Designing a minibinder for a bacterial nucleotide modification associated domain-containing protein

This target's site poses a problem of mixed chemistry. Its helices present leucines and aromatic rings among charged side chains, so a binder must cover nonpolar surface while accommodating the nearby charges. All structures and effects described here come from computation, not experiment.

Target: MKYTEIGQQIGQLVQQKNEAYGDSFSKSEDILKVLFPNGVQPNQYRDLLAITRIIDKLFRIATNKDALGENPWSDICGYAILAISTTSDKK

Starting binder, 89 residues: SEEDEEDEEFFLKLVAKLLEKAEEKYGDDEWELGGFKMTKDEFLYDSAQIFRIAKKFNLTLEQLKELFETDFEMFFGDKDFDLEELLNQ

The predicted pose of the binder on its target:
């Protein structure tokens, strides 16, 4: 896939998600700034990445949309399991 | 700005290489890691979100690379993933 095609597809996906879930792309950044007001360090990146995906699922829950696909609570559980697994690898 | 355009170009190159690597490993169908499924569209959206978050937190380009390496290790289980090696292919 060419760079320009990737950029166009990303733009469409962001627009679709924002229309479906009330500007979730921008609001996710605001929530993360509340959680990490002083920024993030590399040892926090795993948590940041898991939390970011969890927040997307929380927006799906909060909009009360029962979209086709997986249960957002199941996705949240999966992200939590991944976060636990990578944390157990820490020293 | 010119710096923002350079960062966006790097981001698009990075995503293209990550997408190629994921397609080689999982094909064109849904991608899976530890029973957790991901579509191409979900990958693209997540990647864009990671980039915007990195900009919001004023991360350097090197920190952005590390963030993506962490993501790929975490969700695709590739502990030996080397982003610089991938970008040089």
């Amino acid at each position: 896939m060419k760079y320009t095609e990737i950029g166009q597809q990303i733009g469409q996906l962001v627009q679709q998600k924002n229309e479906a879930y009330g500007d979730s792309f921008s609001k996710s950044e605001d929530i993360l700034k509340v959680l990490f007001p002083n920024g993030v360090q590399p040892n926090q990146y795993r948590d940041l990445l898991a939390i970011t995906r969890i927040i997307d699922k929380l927006f799906r829950i909060a909009t009360n949309k029962d979209a086709l696909g997986e249960n957002p609570w199941s996705d949240i559980c999966g992200y939590a399991i991944l976060a636990i697994s990578t944390t157990s690898d820490k020293k | 700005s010119e710096e923002d355009e350079e960062d966006e170009e790097f981001f698009l190159k990075l995503v293209a290489k990550l997408l190629e690597k994921a397609e080689e490993k999982y094909g064109d169908d849904e991608w899976e890691l530890g029973g957790f499924k991901m579509t191409k569209d979900e990958f693209l959206y997540d990647s864009a979100q990671i980039f915007r978050i990195a900009k919001k937190f004023n991360l350097t380009l090197e920190q952005l690379k590390e963030l993506f390496e962490t993501d790929f290790e975490m969700f695709f289980g590739d502990k030996d993933f080397d982003l610089e090696e991938l970008l040089n292919q």

Each candidate is built from the baseline, the best design so far, and compared with it.

1. What does E8Y do in the binder's first helix, where Glu8 has no lasting contact with the target? Result: The predicted effect is neutral, and the baseline stays. Tyr8 only grazes target Gly7, probably too little to matter.

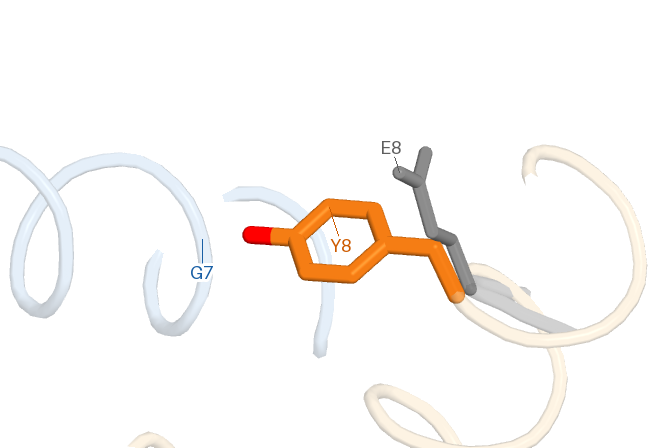
E8Y beside target Gly7, with the old side chain gray, the new one orange and target residues blue. The close-ups each come from a single predicted structure, whose polar contacts are dashed; only those that persist from model to model count as bonds in the text.

2. How do F36Y, A48L, L67H and E73K fare together? Binder Phe36 lies on target Asp75, Gly78 and Tyr79; Ala48 on target Ile10 and Phe25; Leu67 on target Tyr45 and Leu49. Binder Glu73 pairs with target Arg46. Result: The set is computed to be unfavorable. His67 hydrogen-bonds to target Arg53, but contacts with target Gly78, Phe25 and Tyr45 thin out, the Arg46 salt bridge goes, and the binder's first helix loosens. No single substitution can be blamed.

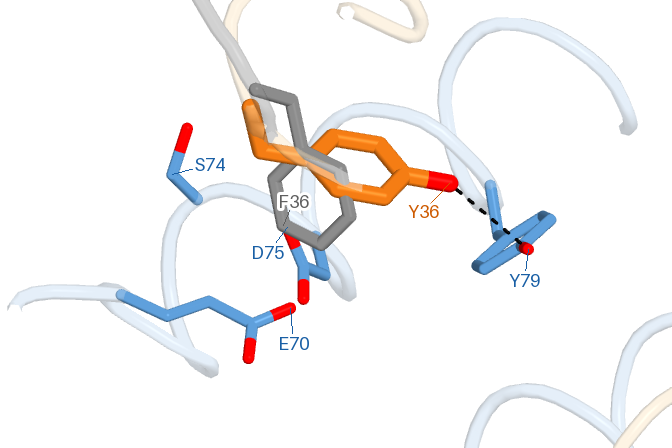
F36Y near target Asp75 and Tyr79, with the old binder laid onto the new pose.

3. What follows from K56N, where binder Lys56 rests against target Lys33? Result: Predicted binding is essentially unchanged, so the baseline stands. Asn56 forms hydrogen bonds with target Lys33, including its backbone, without evident benefit.

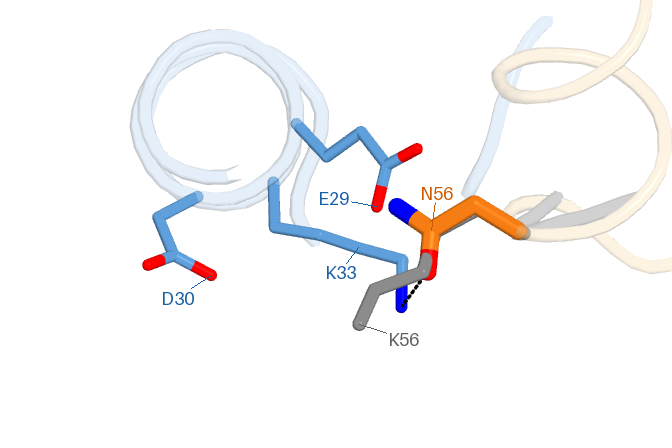
K56N with target Glu29, Asp30 and Lys33.

4. What about F11N, D41Y, D46A and E73H? Binder Phe11 touches target Ile10, and binder Asp41 hydrogen-bonds to target Gln9 and touches Leu13. Binder Asp46 pairs with target Arg53, near Asp56, and binder Glu73 with target Arg46. Result: This is a poorer predicted binder. Tyr41 reaches target Leu13 and Lys17, but Asn11 and His73 have no stable partner and Ala46 only brushes target Arg53. Losing salt bridges and nonpolar contact together plausibly explains the decline.

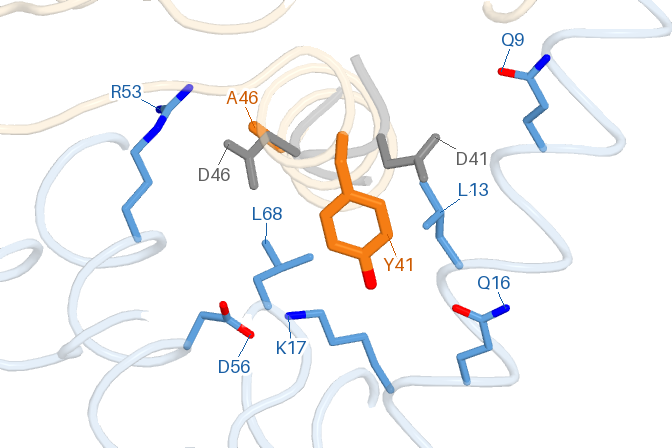
D41Y and D46A with target Gln9, Leu13, Lys17, Arg53 and Asp56.

5. How does I53F affect the second helix, where binder Ile53 meets target Leu32, Leu48 and Thr52? Result: It is computed to be favorable and becomes the baseline. Phe53 keeps target Leu32 and Leu48, leaves Thr52, and reaches Phe36, Gly39 and Val40 in a target loop, partly displacing binder Phe57. The ring probably fills this nonpolar pocket more fully. Binder Glu42 also gains salt bridges to target Lys57 and Arg60.

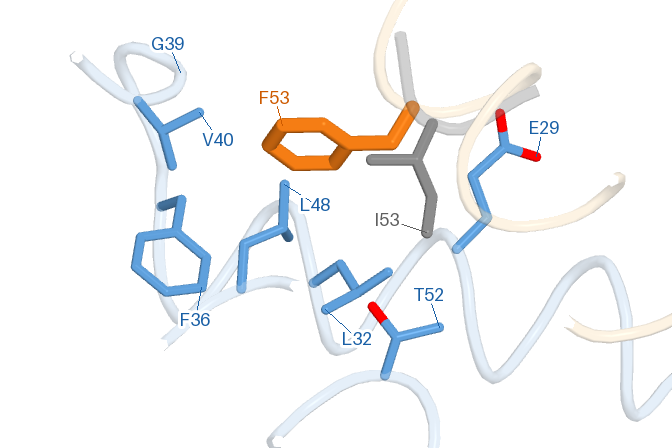
I53F among target Leu32, Phe36, Gly39, Val40 and Leu48.

6. What does K56F do, now that binder Lys56 pairs with target Glu29 while lying near the positive Lys33? Result: The predicted effect is negative. Phe56 leans on target Lys33 but cannot pair with Glu29. Since asparagine was tolerated earlier, this charged edge may prefer a polar side chain.

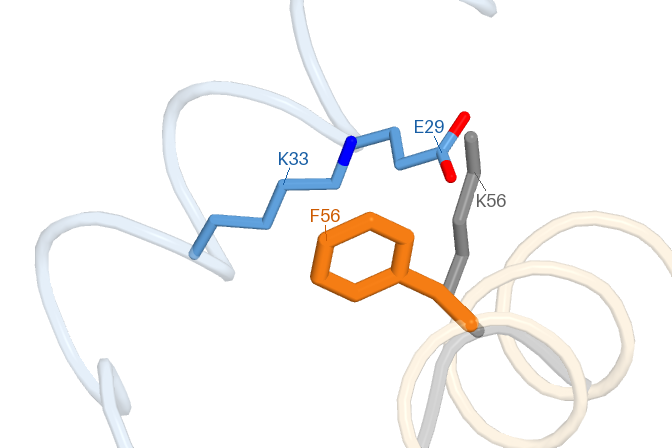
K56F with target Glu29 and Lys33.

7. What happens with Q49L? Binder Gln49 touches target Phe25 and Thr52 and hydrogen-bonds to the Phe25 backbone. Result: The computed effect is neutral, and the substitution is not kept. Leu49 adds contacts with target Ser28 and Glu29, which may just offset the lost hydrogen bond.

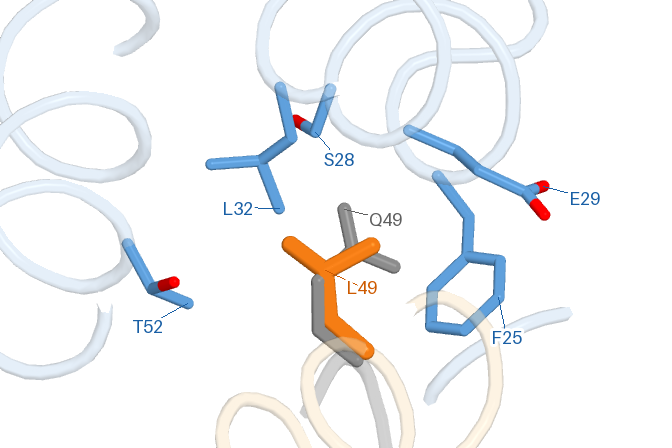
Q49L with target Phe25, Ser28, Glu29, Leu32 and Thr52.

8. How does Q49L fare alongside M38Y, E73I and F75M? Besides those Gln49 contacts, binder Met38 touches target Arg53, Glu73 grazes target Thr87, and Phe75 covers target Leu49, Ala50, Arg53, Tyr79 and Leu82. Result: This is a better predicted binder, and all four substitutions enter the baseline. Tyr38 hydrogen-bonds to target Arg53, binder Leu49 now also reaches target Leu32, and Ile73 skims target Thr86. Met75 gives up target Leu49 and Ala50, which binder Met74 takes over. Q49L alone was neutral, so the gain likely needs one or more of the others.

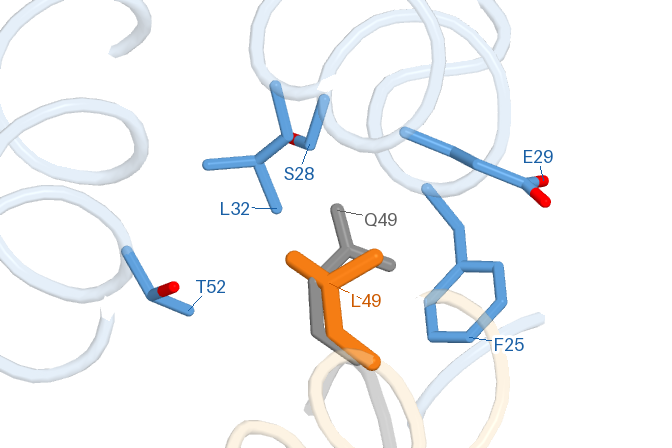
Q49L in the combined candidate, with target Phe25, Ser28, Glu29, Leu32 and Thr52.

9. What comes of E69D, which shortens a binder side chain paired with target Lys91? Result: Predicted binding holds level, and the baseline remains. Asp69 loses the salt bridge, suggesting that this pairing at the target's chain end contributes little.

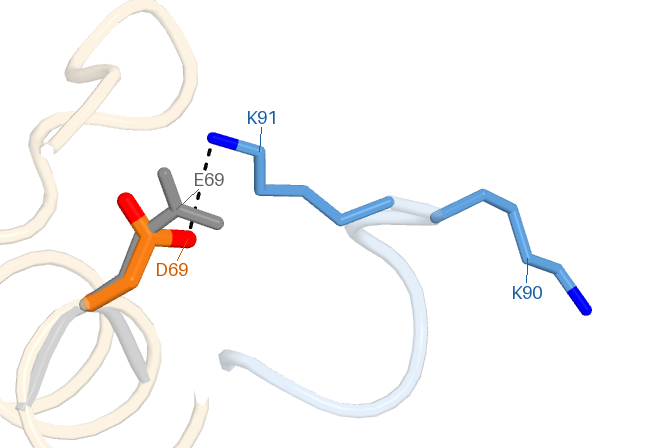
E69D near target Lys90 and Lys91.

10. What is the effect of K13V, F36L, F53W and Q63V? Binder Lys13 touches target Tyr3, Phe36 covers target Gly78, Tyr79 and Leu82, Phe53 occupies its pocket, and Gln63 brushes target Tyr45. Result: The set is computed to be strongly unfavorable. Val13 and Val63 touch those same tyrosines and Leu36 trades target Leu82 for Asp75. Trp53 loses target Phe36 and Gly39, and the first helix sheds contacts. Tryptophan may be too bulky, though it is not tested alone.

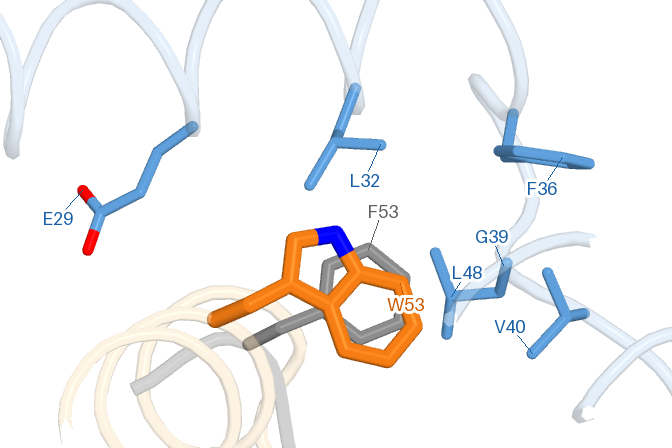
F53W among target Leu32, Phe36, Gly39, Val40 and Leu48.

11. How does F36I alter binder Phe36's patch on target Gly78, Tyr79 and Leu82? Result: The predicted effect is negligible, and Phe36 stays. Ile36 loses only target Leu82, so a ring appears optional here.

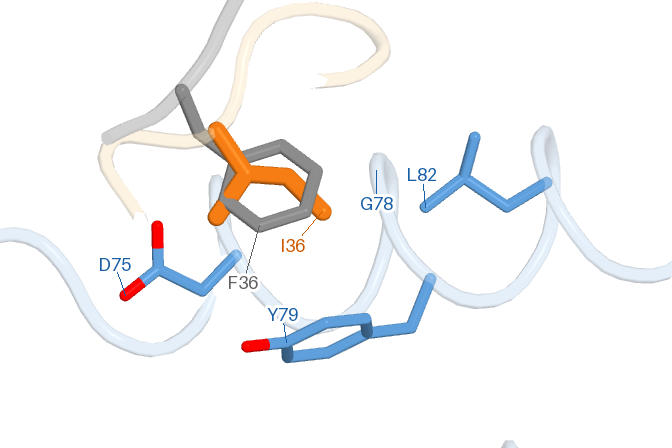
F36I with target Asp75, Gly78, Tyr79 and Leu82.

12. What does L67Y do in the third helix, where binder Leu67 sits against target Tyr45 and Leu49? Result: This is a much poorer predicted binder. Tyr67 leaves target Tyr45, touches Arg46 and Leu49, and hydrogen-bonds to Arg53. The whole pose shifts, pulling binder Phe36 off target Tyr79 and Leu82. Like histidine in candidate 2, a polar ring seems ill suited to this spot.

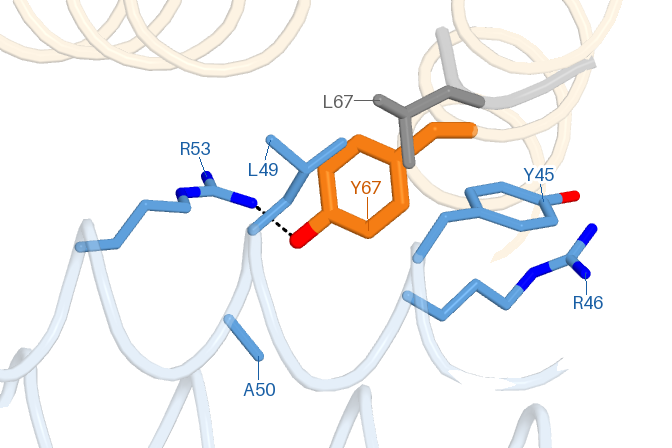
L67Y with target Tyr45, Arg46, Leu49 and Arg53, the old binder laid onto the new pose.

13. What does F36L do by itself, again at target Gly78, Tyr79 and Leu82? Result: It is computed to make no real difference and is not kept. Leu36 retains only target Tyr79. This tolerance suggests that candidate 10's decline involves its other substitutions.

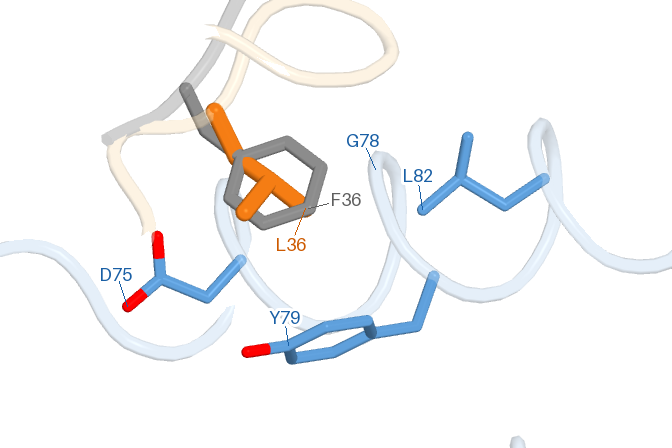
F36L with target Asp75, Gly78, Tyr79 and Leu82.

14. How does L49Y fare, where binder Leu49 touches target Phe25, Ser28, Glu29, Leu32 and Thr52? Result: The predicted effect is negative. Tyr49 keeps most of these neighbors and hydrogen-bonds to the target Glu29 backbone, but binder Phe53 loses target Phe36 and Gly39. The larger ring may disturb the adjacent pocket.

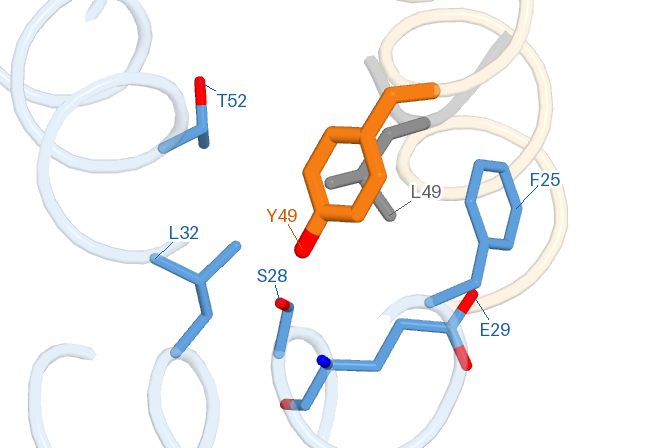
L49Y with target Phe25, Ser28, Glu29, Leu32 and Thr52.

15. And L49N, among the same target residues? Result: It is computed to be unfavorable. Asn49 touches only target Phe25 and Thr52, and binder Phe53 again loses the same loop contacts. Shorter than glutamine and more polar than leucine, asparagine probably fills the space poorly.

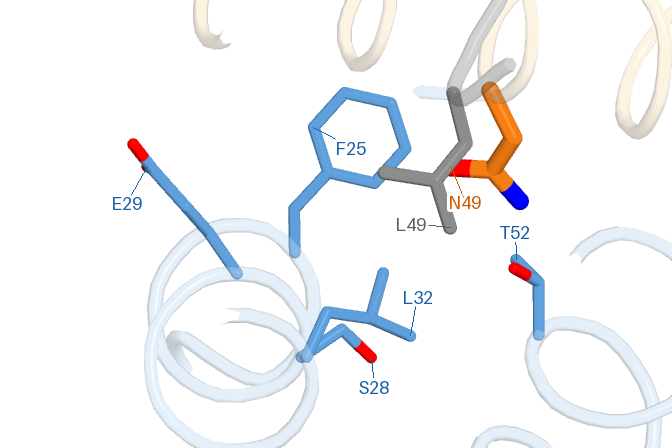
L49N with target Phe25, Ser28, Glu29, Leu32 and Thr52.

16. What do A16L, L19I, L49E and F57L do together? Binder Ala16 touches target Tyr3, Leu19 grazes target Ile6, Leu49 sits as before, and Phe57 covers target Lys33, Pro37, Asn38 and Gly39. Result: This is a poorer predicted binder. Leu16 moves to target Met1 and Ile6, Ile19 changes little, and Leu57 touches only target Gly39 and Val40. Glu49 hydrogen-bonds to target Ser28 but lies near the negative Asp56. Repulsion and lost packing may both contribute.

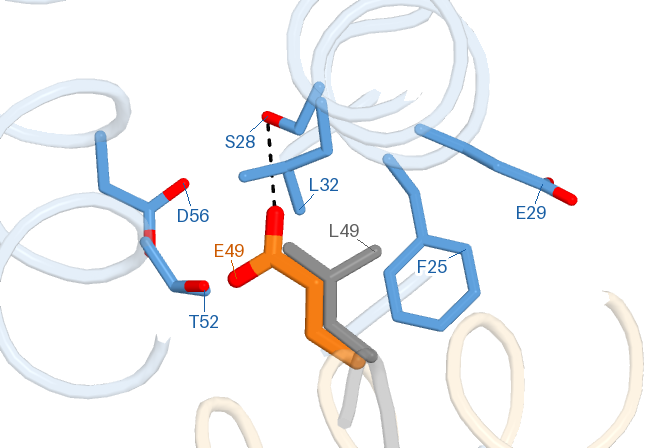
L49E with target Phe25, Ser28, Glu29, Leu32, Thr52 and Asp56.

The best design is candidate 8, carrying M38Y, Q49L, I53F, E73I and F75M. It is a far better predicted binder than the start, with a confidently modelled interface.

Final binder: SEEDEEDEEFFLKLVAKLLEKAEEKYGDDEWELGGFKYTKDEFLYDSALIFRFAKKFNLTLEQLKELFETDFIMMFGDKDFDLEELLNQ

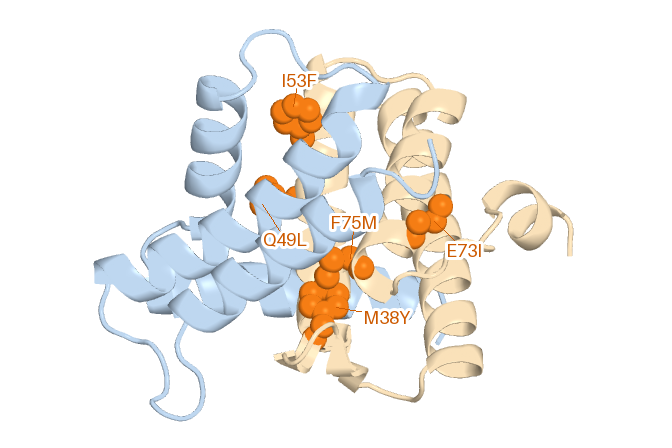
The final complex, with the target pale blue, the binder pale orange and the changed side chains as orange spheres.

What does this target want? The predictions favor nonpolar side chains of fitting size: phenylalanine at binder position 53 for the pocket around target Leu32 and Leu48, leucine at 67 against target Tyr45 and Leu49, and leucine or glutamine at 49 beside target Phe25. Binder position 36 accepts phenylalanine, isoleucine or leucine, while 56 appears to prefer a polar residue.

The best model also surrounds target Arg53 with binder Tyr38, Asp46 and Asp71, covers target Leu82 with binder Met74 and Met75, and holds the binder's first helix against target Tyr3, Ile6 and Ile10, though these contributions are not isolated. The predictions disfavor tyrosine at binder 49 or 67, asparagine at 49 and phenylalanine at 56. Tryptophan at 53 and glutamate at 49 are suspect, on evidence from combined substitutions only.